# Nanobody substitutions against a phage gp6-like connector protein

The target is the phage gp6-like head-tail connector protein from an unclassified Aureimonas.

Target sequence: MAPSVADLKAQLTIEHDEDDALLAGKITAATGYMLDYTGRDEIPKGERAASAYREAILLTAAHLYTHRGDGSEIVDIPATARRLVAAYYDWPI

Starting nanobody, numbered sequentially along the chain: DVQLVESGGGLVQPGGSLRLSCAASESILRYLTLAWYRQGPGEQRELVAVIFGNGEIKYADSVKGRFTISRDNAKNMVYLLMSNLRPEDTAVYYCNRLQSGPWGQGTQVTVSS

Predicted starting complex, target first:
Amino acid sequence: MAPSVADLKAQLTIEHDEDDALLAGKITAATGYMLDYTGRDEIPKGERAASAYREAILLTAAHLYTHRGDGSEIVDIPATARRLVAAYYDWPI
Amino acid sequence: DVQLVESGGGLVQPGGSLRLSCAASESILRYLTLAWYRQGPGEQRELVAVIFGNGEIKYADSVKGRFTISRDNAKNMVYLLMSNLRPEDTAVYYCNRLQSGPWGQGTQVTVSS
């Protein structure tokens, strides 16, 4: 299951509600990036996969949020997030 | 979402070479897992090559040693360099981020004497 805005706020130690919509947008973007990274349409079934993607999405969303004002159009996915989902390249070759 | 457009197909003699291109609409391409597929006349679509988000590359046995997949992040392009082409490589070639549809128009490669 994808992380909530509350989960991301806890990670970023945000105690106000003023950025909730922005944070939701970063979660959505991070989810797409992690799926694209592994070549998938949806998070794989199973508790282990769900936990790995959830943590990777949190790390990526937090990164996107904290770097939102730097003006860069280059998307950066943290190496720790990429490692968490490395096992899920499930292509039949 | 990332949009992908195939190009570079054509008519080539056996033993010849072609380079196919897959243009991506966004700069996320560096981390995008992308694959080339092909579908010959009356055949099922088959996976040919994949470049993973981490840079790892895999090929189908039928093309190993003859085809090379590569990525140019500055140009948002993924390429398939096809060498020593054979008539059985004749197909419509597609690039895709998914293991199923939707599929683009593809690019026709015809290997004929």
């Amino acid at each position: 299951m994808a992380p909530s805005v509350a989960d991301l706020k806890a990670q970023l130690t945000i105690e106000h509600d003023e950025d909730d919509a922005l944070l939701a947008g970063k979660i959505t973007a991070a989810t797409g990036y992690m799926l694209d990274y592994t070549g998938r349409d949806e998070i794989p079934k199973g508790e282990r996969a769900a936990s790995a993607y959830r943590e990777a999405i949190l790390l990526t969303a937090a990164h996107l949020y904290t770097h939102r004002g730097d003006g860069s159009e280059i998307v950066d996915i943290p190496a720790t997030a990429r490692r968490l989902v490395a096992a899920y390249y499930d292509w039949p070759i | 979402d990332v949009q992908l457009v195939e190009s570079g197909g054509g008519l080539v003699q056996p033993g010849g070479s072609l380079r196919l291109s897959c243009a991506a609409s966004e700069s996320i391409l560096r981390y995008l897992t992308l694959a080339w597929y092909r579908q010959g006349p009356g055949e099922q679509r088959e996976l040919v090559a994949v470049i993973f988000g981490n840079g790892e590359i895999k090929y189908a046995d039928s093309v190993k040693g003859r085809f090379t997949i590569s990525r140019d992040n500055a140009k948002n392009m993924v390429y398939l360099l096809m060498s020593n082409l054979r008539p059985e490589d004749t197909a419509v070639y597609y690039c895709n981020r998914l293991q199923s549809g939707p599929w683009g128009q593809g690019t026709q490669v015809t290997v004929s004497s």

All structures and changes in binding below come from computation, not measurement.

## Candidate 1: I28S and F52N

The binder's I28, in CDR1, rests against target Y33 and V75, while F52, in CDR2, lies against target Y89 and W91. What happens when both become smaller and polar?

Result: The candidate is predicted to bind better and becomes the running best. S28 makes no lasting contact, but N52 keeps both aromatic partners. Binder N54 gains hydrogen bonds to target Y37 and Y89, and target W91 trades binder T33, A35 and Y37 for E56. CDR2 may be settling more favorably, though neither substitution can be credited alone.

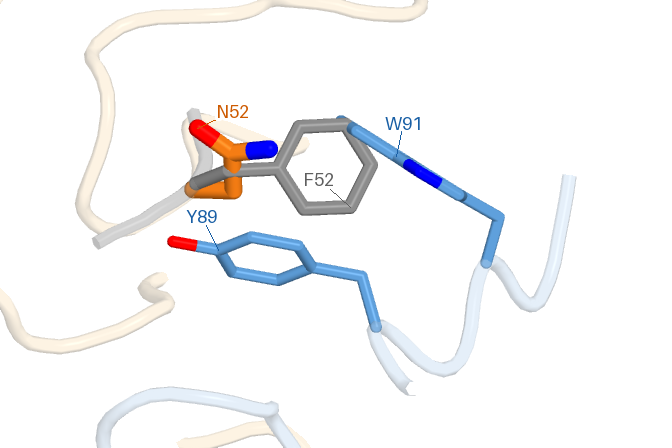
F52N beside target Y89 and W91, with the old side chain gray, the new one orange and target residues blue. Here and below, any dashes link polar atoms that lie close in one sampled model; only those that persist from model to model count as bonds in the text.

## Candidate 2: N54Y and R97K

Binder N54 hydrogen-bonds to target Y37 and Y89, and R97, in CDR3, forms a salt bridge with target D36. How do tyrosine and lysine fare in these roles?

Result: The pair scores far below the running best and is dropped. No reliable binding pose emerges. Tyrosine may disrupt the hydrogen bonds, or lysine may reproduce arginine's bridge poorly.

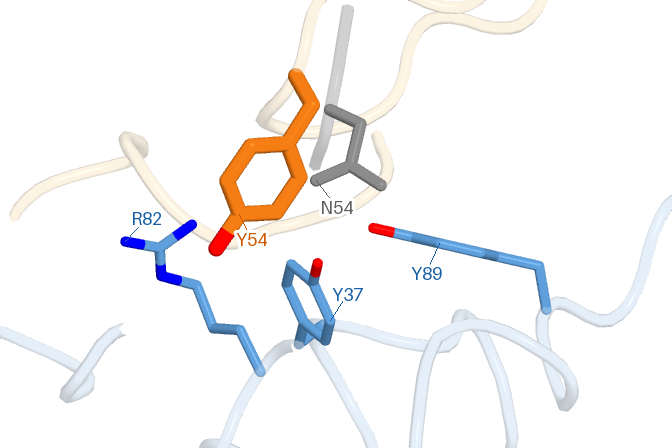
N54Y overlaid on the earlier pose, with target Y37, R82 and Y89.

## Candidate 3: S28N and L29I

Neither S28 nor L29, both in the binder's CDR1, touches the target consistently. Does changing them matter?

Result: The change is predicted to be deleterious and is discarded. The binder's placement becomes uncertain, which the contacts do not explain.

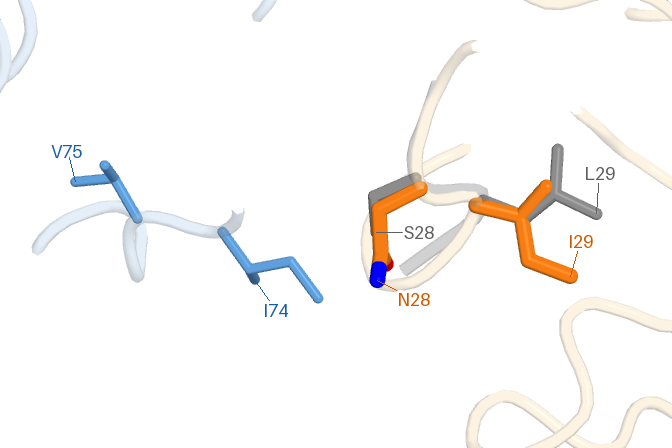
S28N and L29I, with target I74 and V75.

## Candidate 4: S28I and G53W

Binder S28 has no regular partner, and G53, in CDR2, only grazes target Y37 and Y89. What comes of restoring isoleucine and adding tryptophan?

Result: Predicted binding is far worse, with no dependable pose, so neither stays. Since the starting design accommodates I28, the likelier cause is tryptophan crowding a spot that had no side chain.

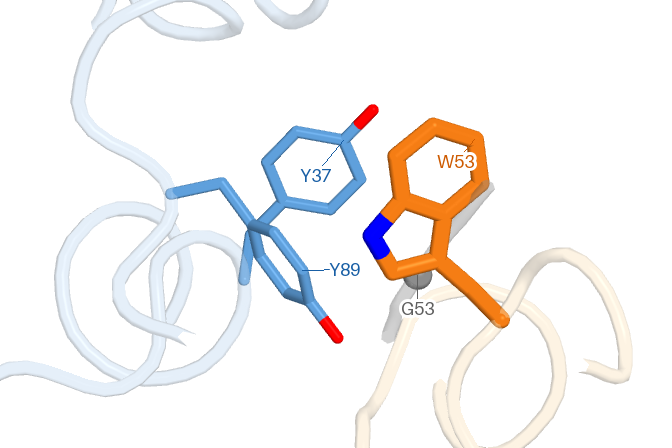
G53W beside target Y37 and Y89.

## Candidate 5: L32F and L98V

The binder's L32, in CDR1, sits against target D36, and L98, in CDR3, against target G39 and P92. What if the first grows and the second shrinks?

Result: The pair is predicted to be neutral and is not adopted. Both residues keep their partners, and binder V50 adds contact with target P92. These sites appear to allow some variation in hydrophobic size.

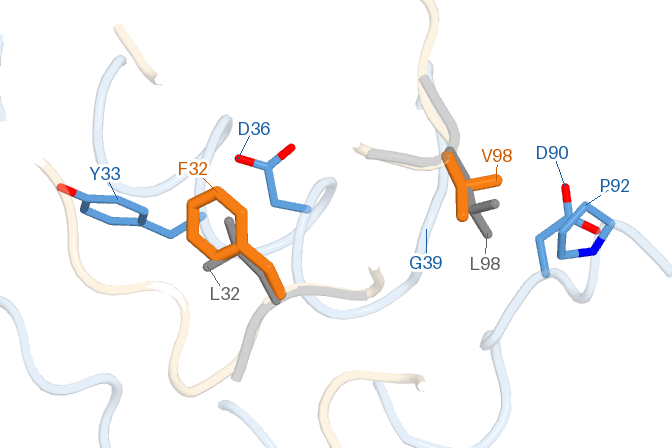
L32F and L98V among target Y33, D36, G39, D90 and P92.

## Candidate 6: Q99N

In CDR3, binder Q99 hydrogen-bonds to target D36 and lies along target R40 and D41. How does the same amide do on a shorter side chain?

Result: It scores below the running best, so glutamine stays. N99 loses the hydrogen bond and only brushes target G39 and D41, probably because it is one carbon too short to reach D36.

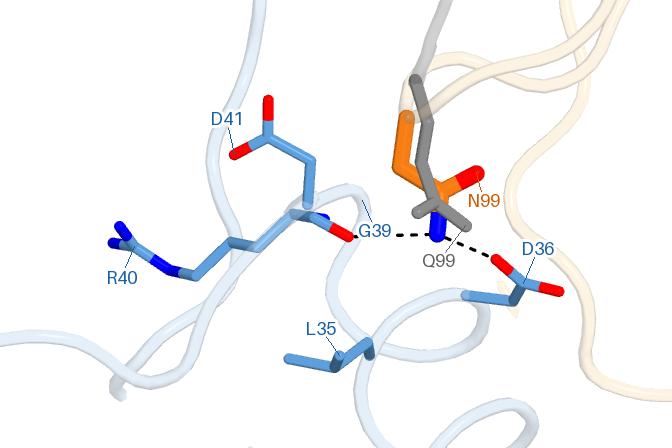
Q99N with target L35, D36, G39, R40 and D41.

## Candidate 7: G53R and E56R

Binder G53 lightly touches target Y37 and Y89, while E56 leans on target W91. What do two arginines do in CDR2?

Result: The candidate is predicted to bind far worse and is set aside, its pose unresolved. Added bulk could be responsible, as could positive charge near target R82.

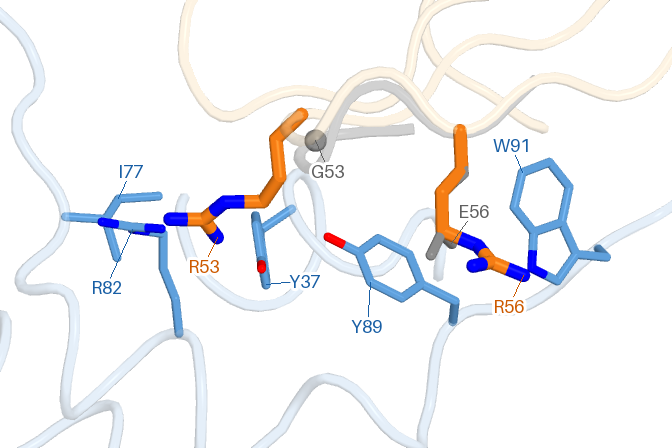
G53R and E56R overlaid on the earlier pose, with target Y37, I77, R82, Y89 and W91.

## Candidate 8: L32V and N54E

Binder L32 contacts target D36, and N54 hydrogen-bonds to target Y37 and Y89. What follows from trimming the first and making the second acidic?

Result: This candidate scores far above the running best and replaces it. V32 still meets D36. E54 gives up Y89, but rests against target Y37, hydrogen-bonds to it and forms a salt bridge with target R82. That new charge pair is a plausible reason, although its effect cannot be separated from valine's.

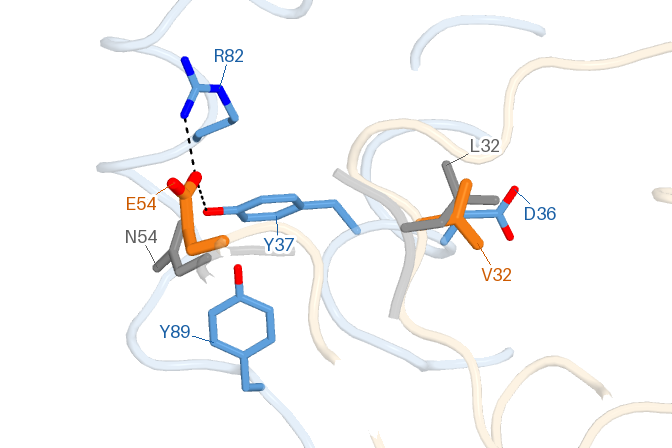
L32V and N54E with target D36, Y37, R82 and Y89.

## Candidate 9: G53W and Q99Y

In the new running best, G53 skims target Y37 and Y89, and Q99 now makes only faint contact with target D41. How do aromatic rings fare at these positions?

Result: They are predicted to be strongly deleterious and are dropped, with no trustworthy pose. Both candidates containing W53 fare similarly, which casts suspicion on tryptophan without clearing tyrosine.

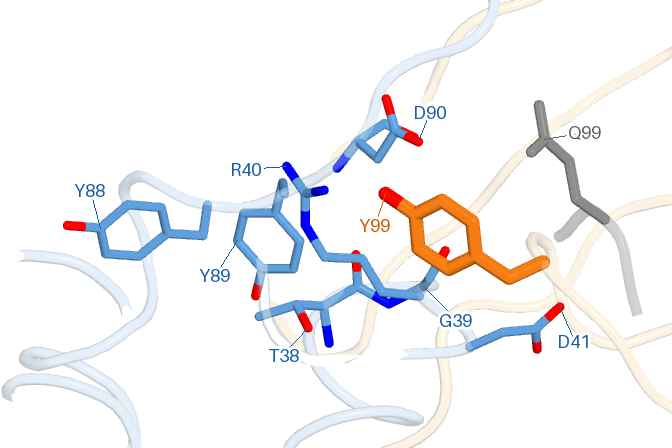
Q99Y overlaid on the earlier pose, near target G39, R40, D41 and D90.

## Candidate 10: G53R

Binder G53 lies just within reach of target Y37 and Y89. What does arginine do here on its own?

Result: The candidate scores far below the running best and cannot be placed reliably, so glycine remains. Here the loss belongs to position 53 alone. There may be no room for a large side chain, or the loop may need a backbone shape that glycine adopts most easily.

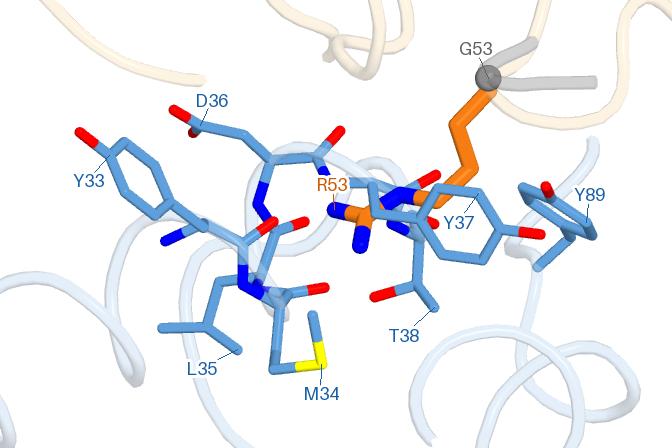
G53R overlaid on the earlier pose, near target D36, Y37, T38 and Y89.

## Candidate 11: I57M

I57, in the binder's CDR2, has only glancing contact with target W91. Does a more flexible methionine change anything?

Result: Predicted binding is about the same, and isoleucine is retained. M57 is just as marginal to W91, suggesting that this position contributes little directly.

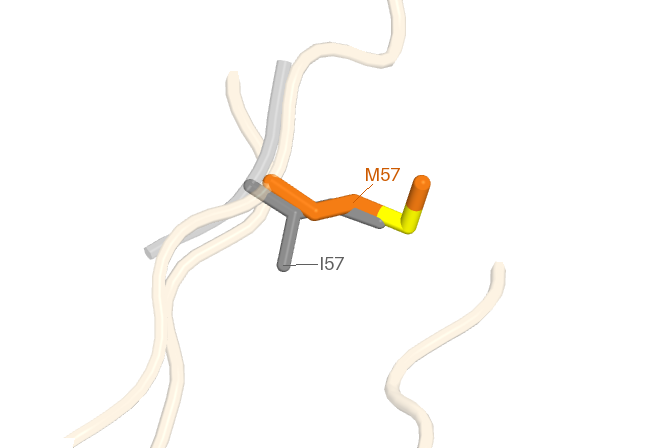
I57M, with no target residue close enough to draw.

## Candidate 12: T33D and N52F

Binder T33, in CDR1, hydrogen-bonds to the backbones of target D36 and Y37 and touches target G39. Binder N52 lies against target Y89 and W91. What happens with aspartate at 33 and the original phenylalanine at 52?

Result: The pair is predicted to bind far worse, lacks a convincing pose and is rejected. Aspartate may be repelled by target D36 and nearby backbone oxygens, while phenylalanine may undo the CDR2 arrangement.

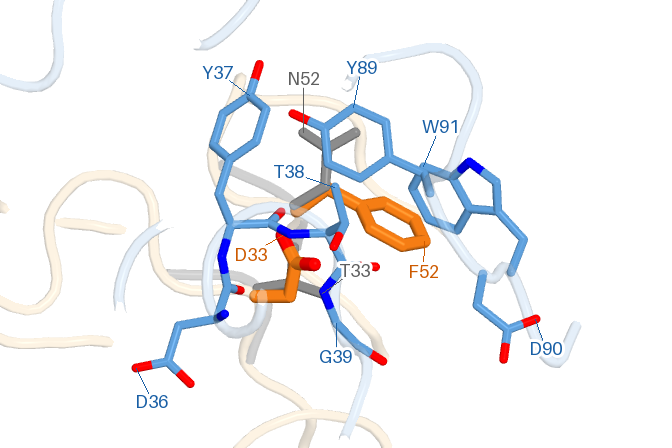
T33D and N52F overlaid on the earlier pose, near target D36, Y37, G39, Y89 and W91.

## Candidate 13: V50A and N52D

In CDR2, binder V50 nestles against target W91 and I93, and N52 against target Y89 and W91. How does this patch respond to less bulk and a negative charge?

Result: The candidate scores far below the running best, which stands. No clear pose is found. Alanine may sacrifice hydrophobic contact, and burying aspartate against aromatic rings may be costly.

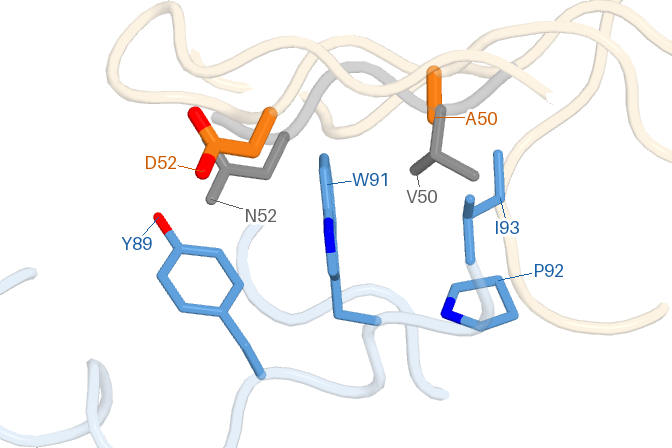
V50A and N52D with target Y89, W91, P92 and I93.

## Candidate 14: V50Y and S100I

Binder V50 touches target W91 and I93, while S100, in CDR3, scarcely reaches target D41. What do larger side chains bring?

Result: Predicted binding is worse, and neither is kept. Y50 contacts target W91 and P92 and hydrogen-bonds to the D90 backbone, while I100 meets target R40 and D41. Binder E54 gains a backbone hydrogen bond to target Y89. However, position 50 loses I93 and N52 loses W91, which may outweigh the additions.

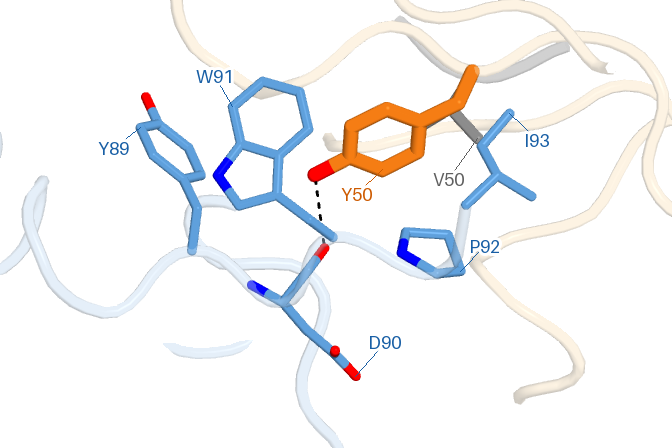
V50Y with target Y89, D90, W91, P92 and I93.

## Candidate 15: L98K

Binder L98 rests on target G39 and P92, near the target's acidic D41. What does a positive charge do here?

Result: The substitution is predicted to be neutral, so leucine stays. K98 shifts to D41 without forming a salt bridge, and binder V50 loses target I93. The gains and losses may roughly cancel.

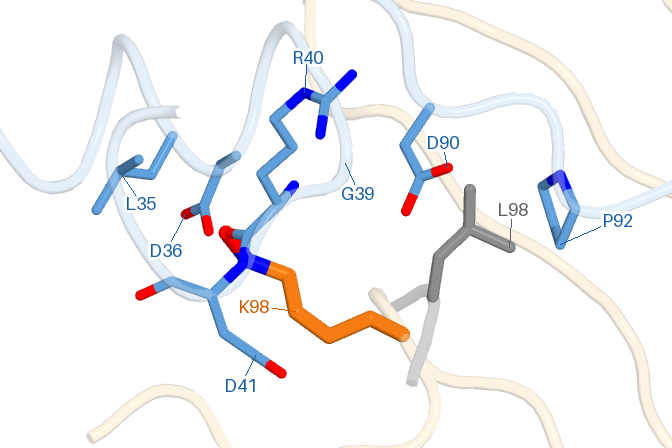
L98K near target D36, G39, D41, D90 and P92.

## Candidate 16: K58D

K58, in the binder's CDR2, lies across target W91 and I93. What is the effect of a short, oppositely charged replacement?

Result: K58D is predicted to be deleterious and is not carried forward. D58 keeps I93 but loses W91, and binder V50 loses I93. Lysine's long hydrocarbon stem probably supplies packing that aspartate cannot, though charge may also matter.

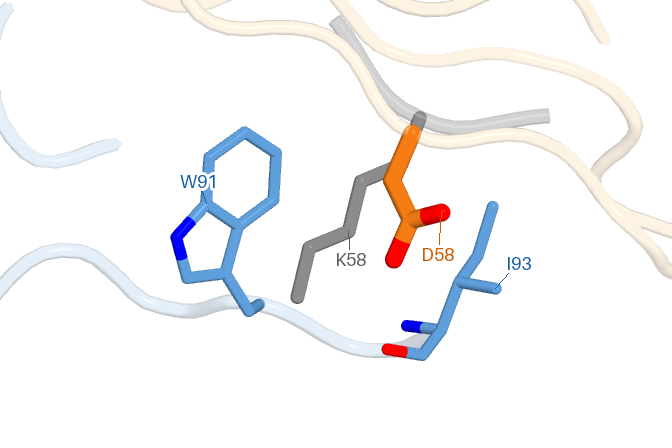
K58D beside target W91 and I93.

## Candidate 17: Q99N

With V32 and E54 in place, binder Q99 only brushes target D41. How does asparagine fare in this setting?

Result: It is predicted to bind better and becomes the running best. N99 hydrogen-bonds to target D90 and the backbone of target G39, and binder L98 also gains contact with D90. In candidate 6, the same substitution costs a hydrogen bond to target D36. Here glutamine has no such bond to lose, which may help explain the reversal.

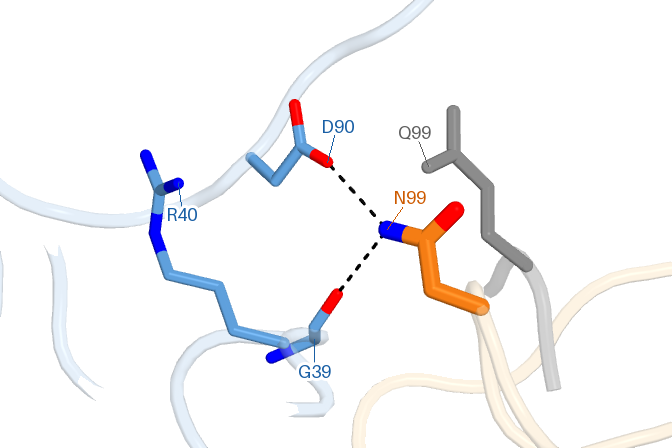
Q99N with target G39, R40 and D90.

## Candidate 18: T33S and L98R

Binder T33 bonds to the target backbone at D36 and Y37 and touches G39, while binder L98 covers target G39, D90 and P92. What do serine and arginine offer?

Result: Together they score below the running best and are dropped. S33 keeps the hydrogen bonds but loses G39. R98 turns to form salt bridges with target D36 and D41, while binder N99 loses both its hydrogen bonds and binder Y31 loses target Y37. The new charge pairs apparently do not repay these losses.

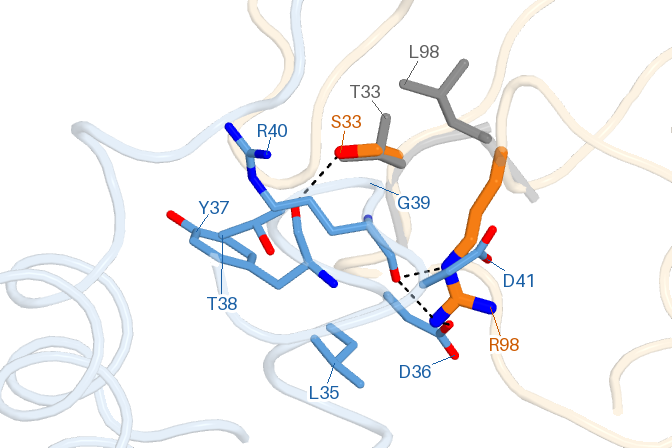
T33S and L98R near target D36, Y37, G39, R40 and D41.

## Candidate 19: V32I

Binder V32 sits against target D36. What difference does one extra carbon make?

Result: The candidate is predicted to bind worse, so valine stays. I32 still touches D36, leaving the loss unexplained by contacts. Size alone is a doubtful reason, since phenylalanine is tolerated in candidate 5.

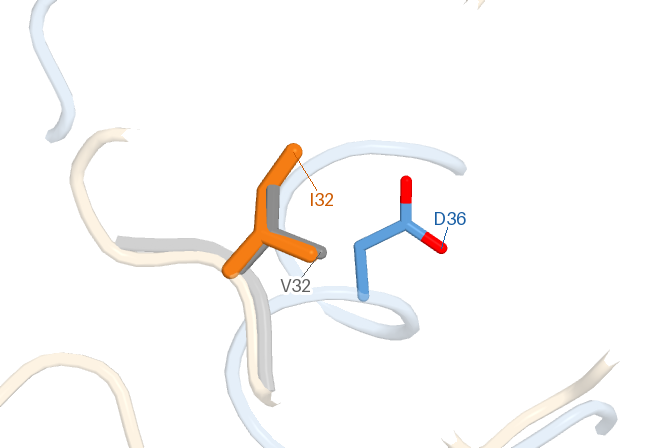
V32I beside target D36.

## The final design

Candidate 17 is the best overall, carrying I28S, L32V, F52N, N54E and Q99N. It is predicted to bind far better than the starting nanobody, with a confidently modelled interface.

Final sequence: DVQLVESGGGLVQPGGSLRLSCAASESSLRYVTLAWYRQGPGEQRELVAVINGEGEIKYADSVKGRFTISRDNAKNMVYLLMSNLRPEDTAVYYCNRLNSGPWGQGTQVTVSS

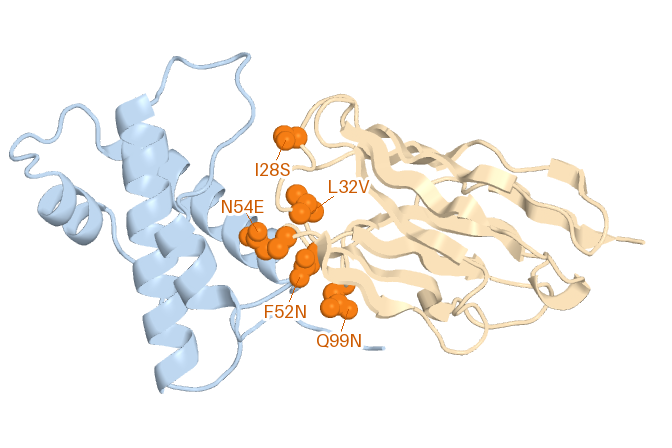
The final complex, with the target pale blue, the binder pale orange and side chains that differ from the start as orange spheres.

## What this target wants from a binder

At the target's helices, the predictions favor well-placed charges: binder E54 opposite target R82, and R97 opposite target D36. Binder Y31 adds aromatic packing against target Y37, I77 and R82. Threonine at binder position 33 holds the target backbone, and valine is preferred to isoleucine at 32.

Along the target loop from Y89 to I93, the predictions favor packing by the binder's hydrophobic L47 and V50, uncharged N52, and long E56 and K58 side chains. In CDR3, leucine at 98 and a short amide at 99 engage target G39 and D90, though N99 is favored only in the design containing V32 and E54.

The predictions argue most clearly against a large residue in place of binder G53, and also against aspartate at 58. Aspartate at 33 or 52, tyrosine at 50 or 54, and arginine at 98 look unfavorable too, but each appears only alongside another substitution. Added contacts do not ensure better predicted binding when they displace existing ones.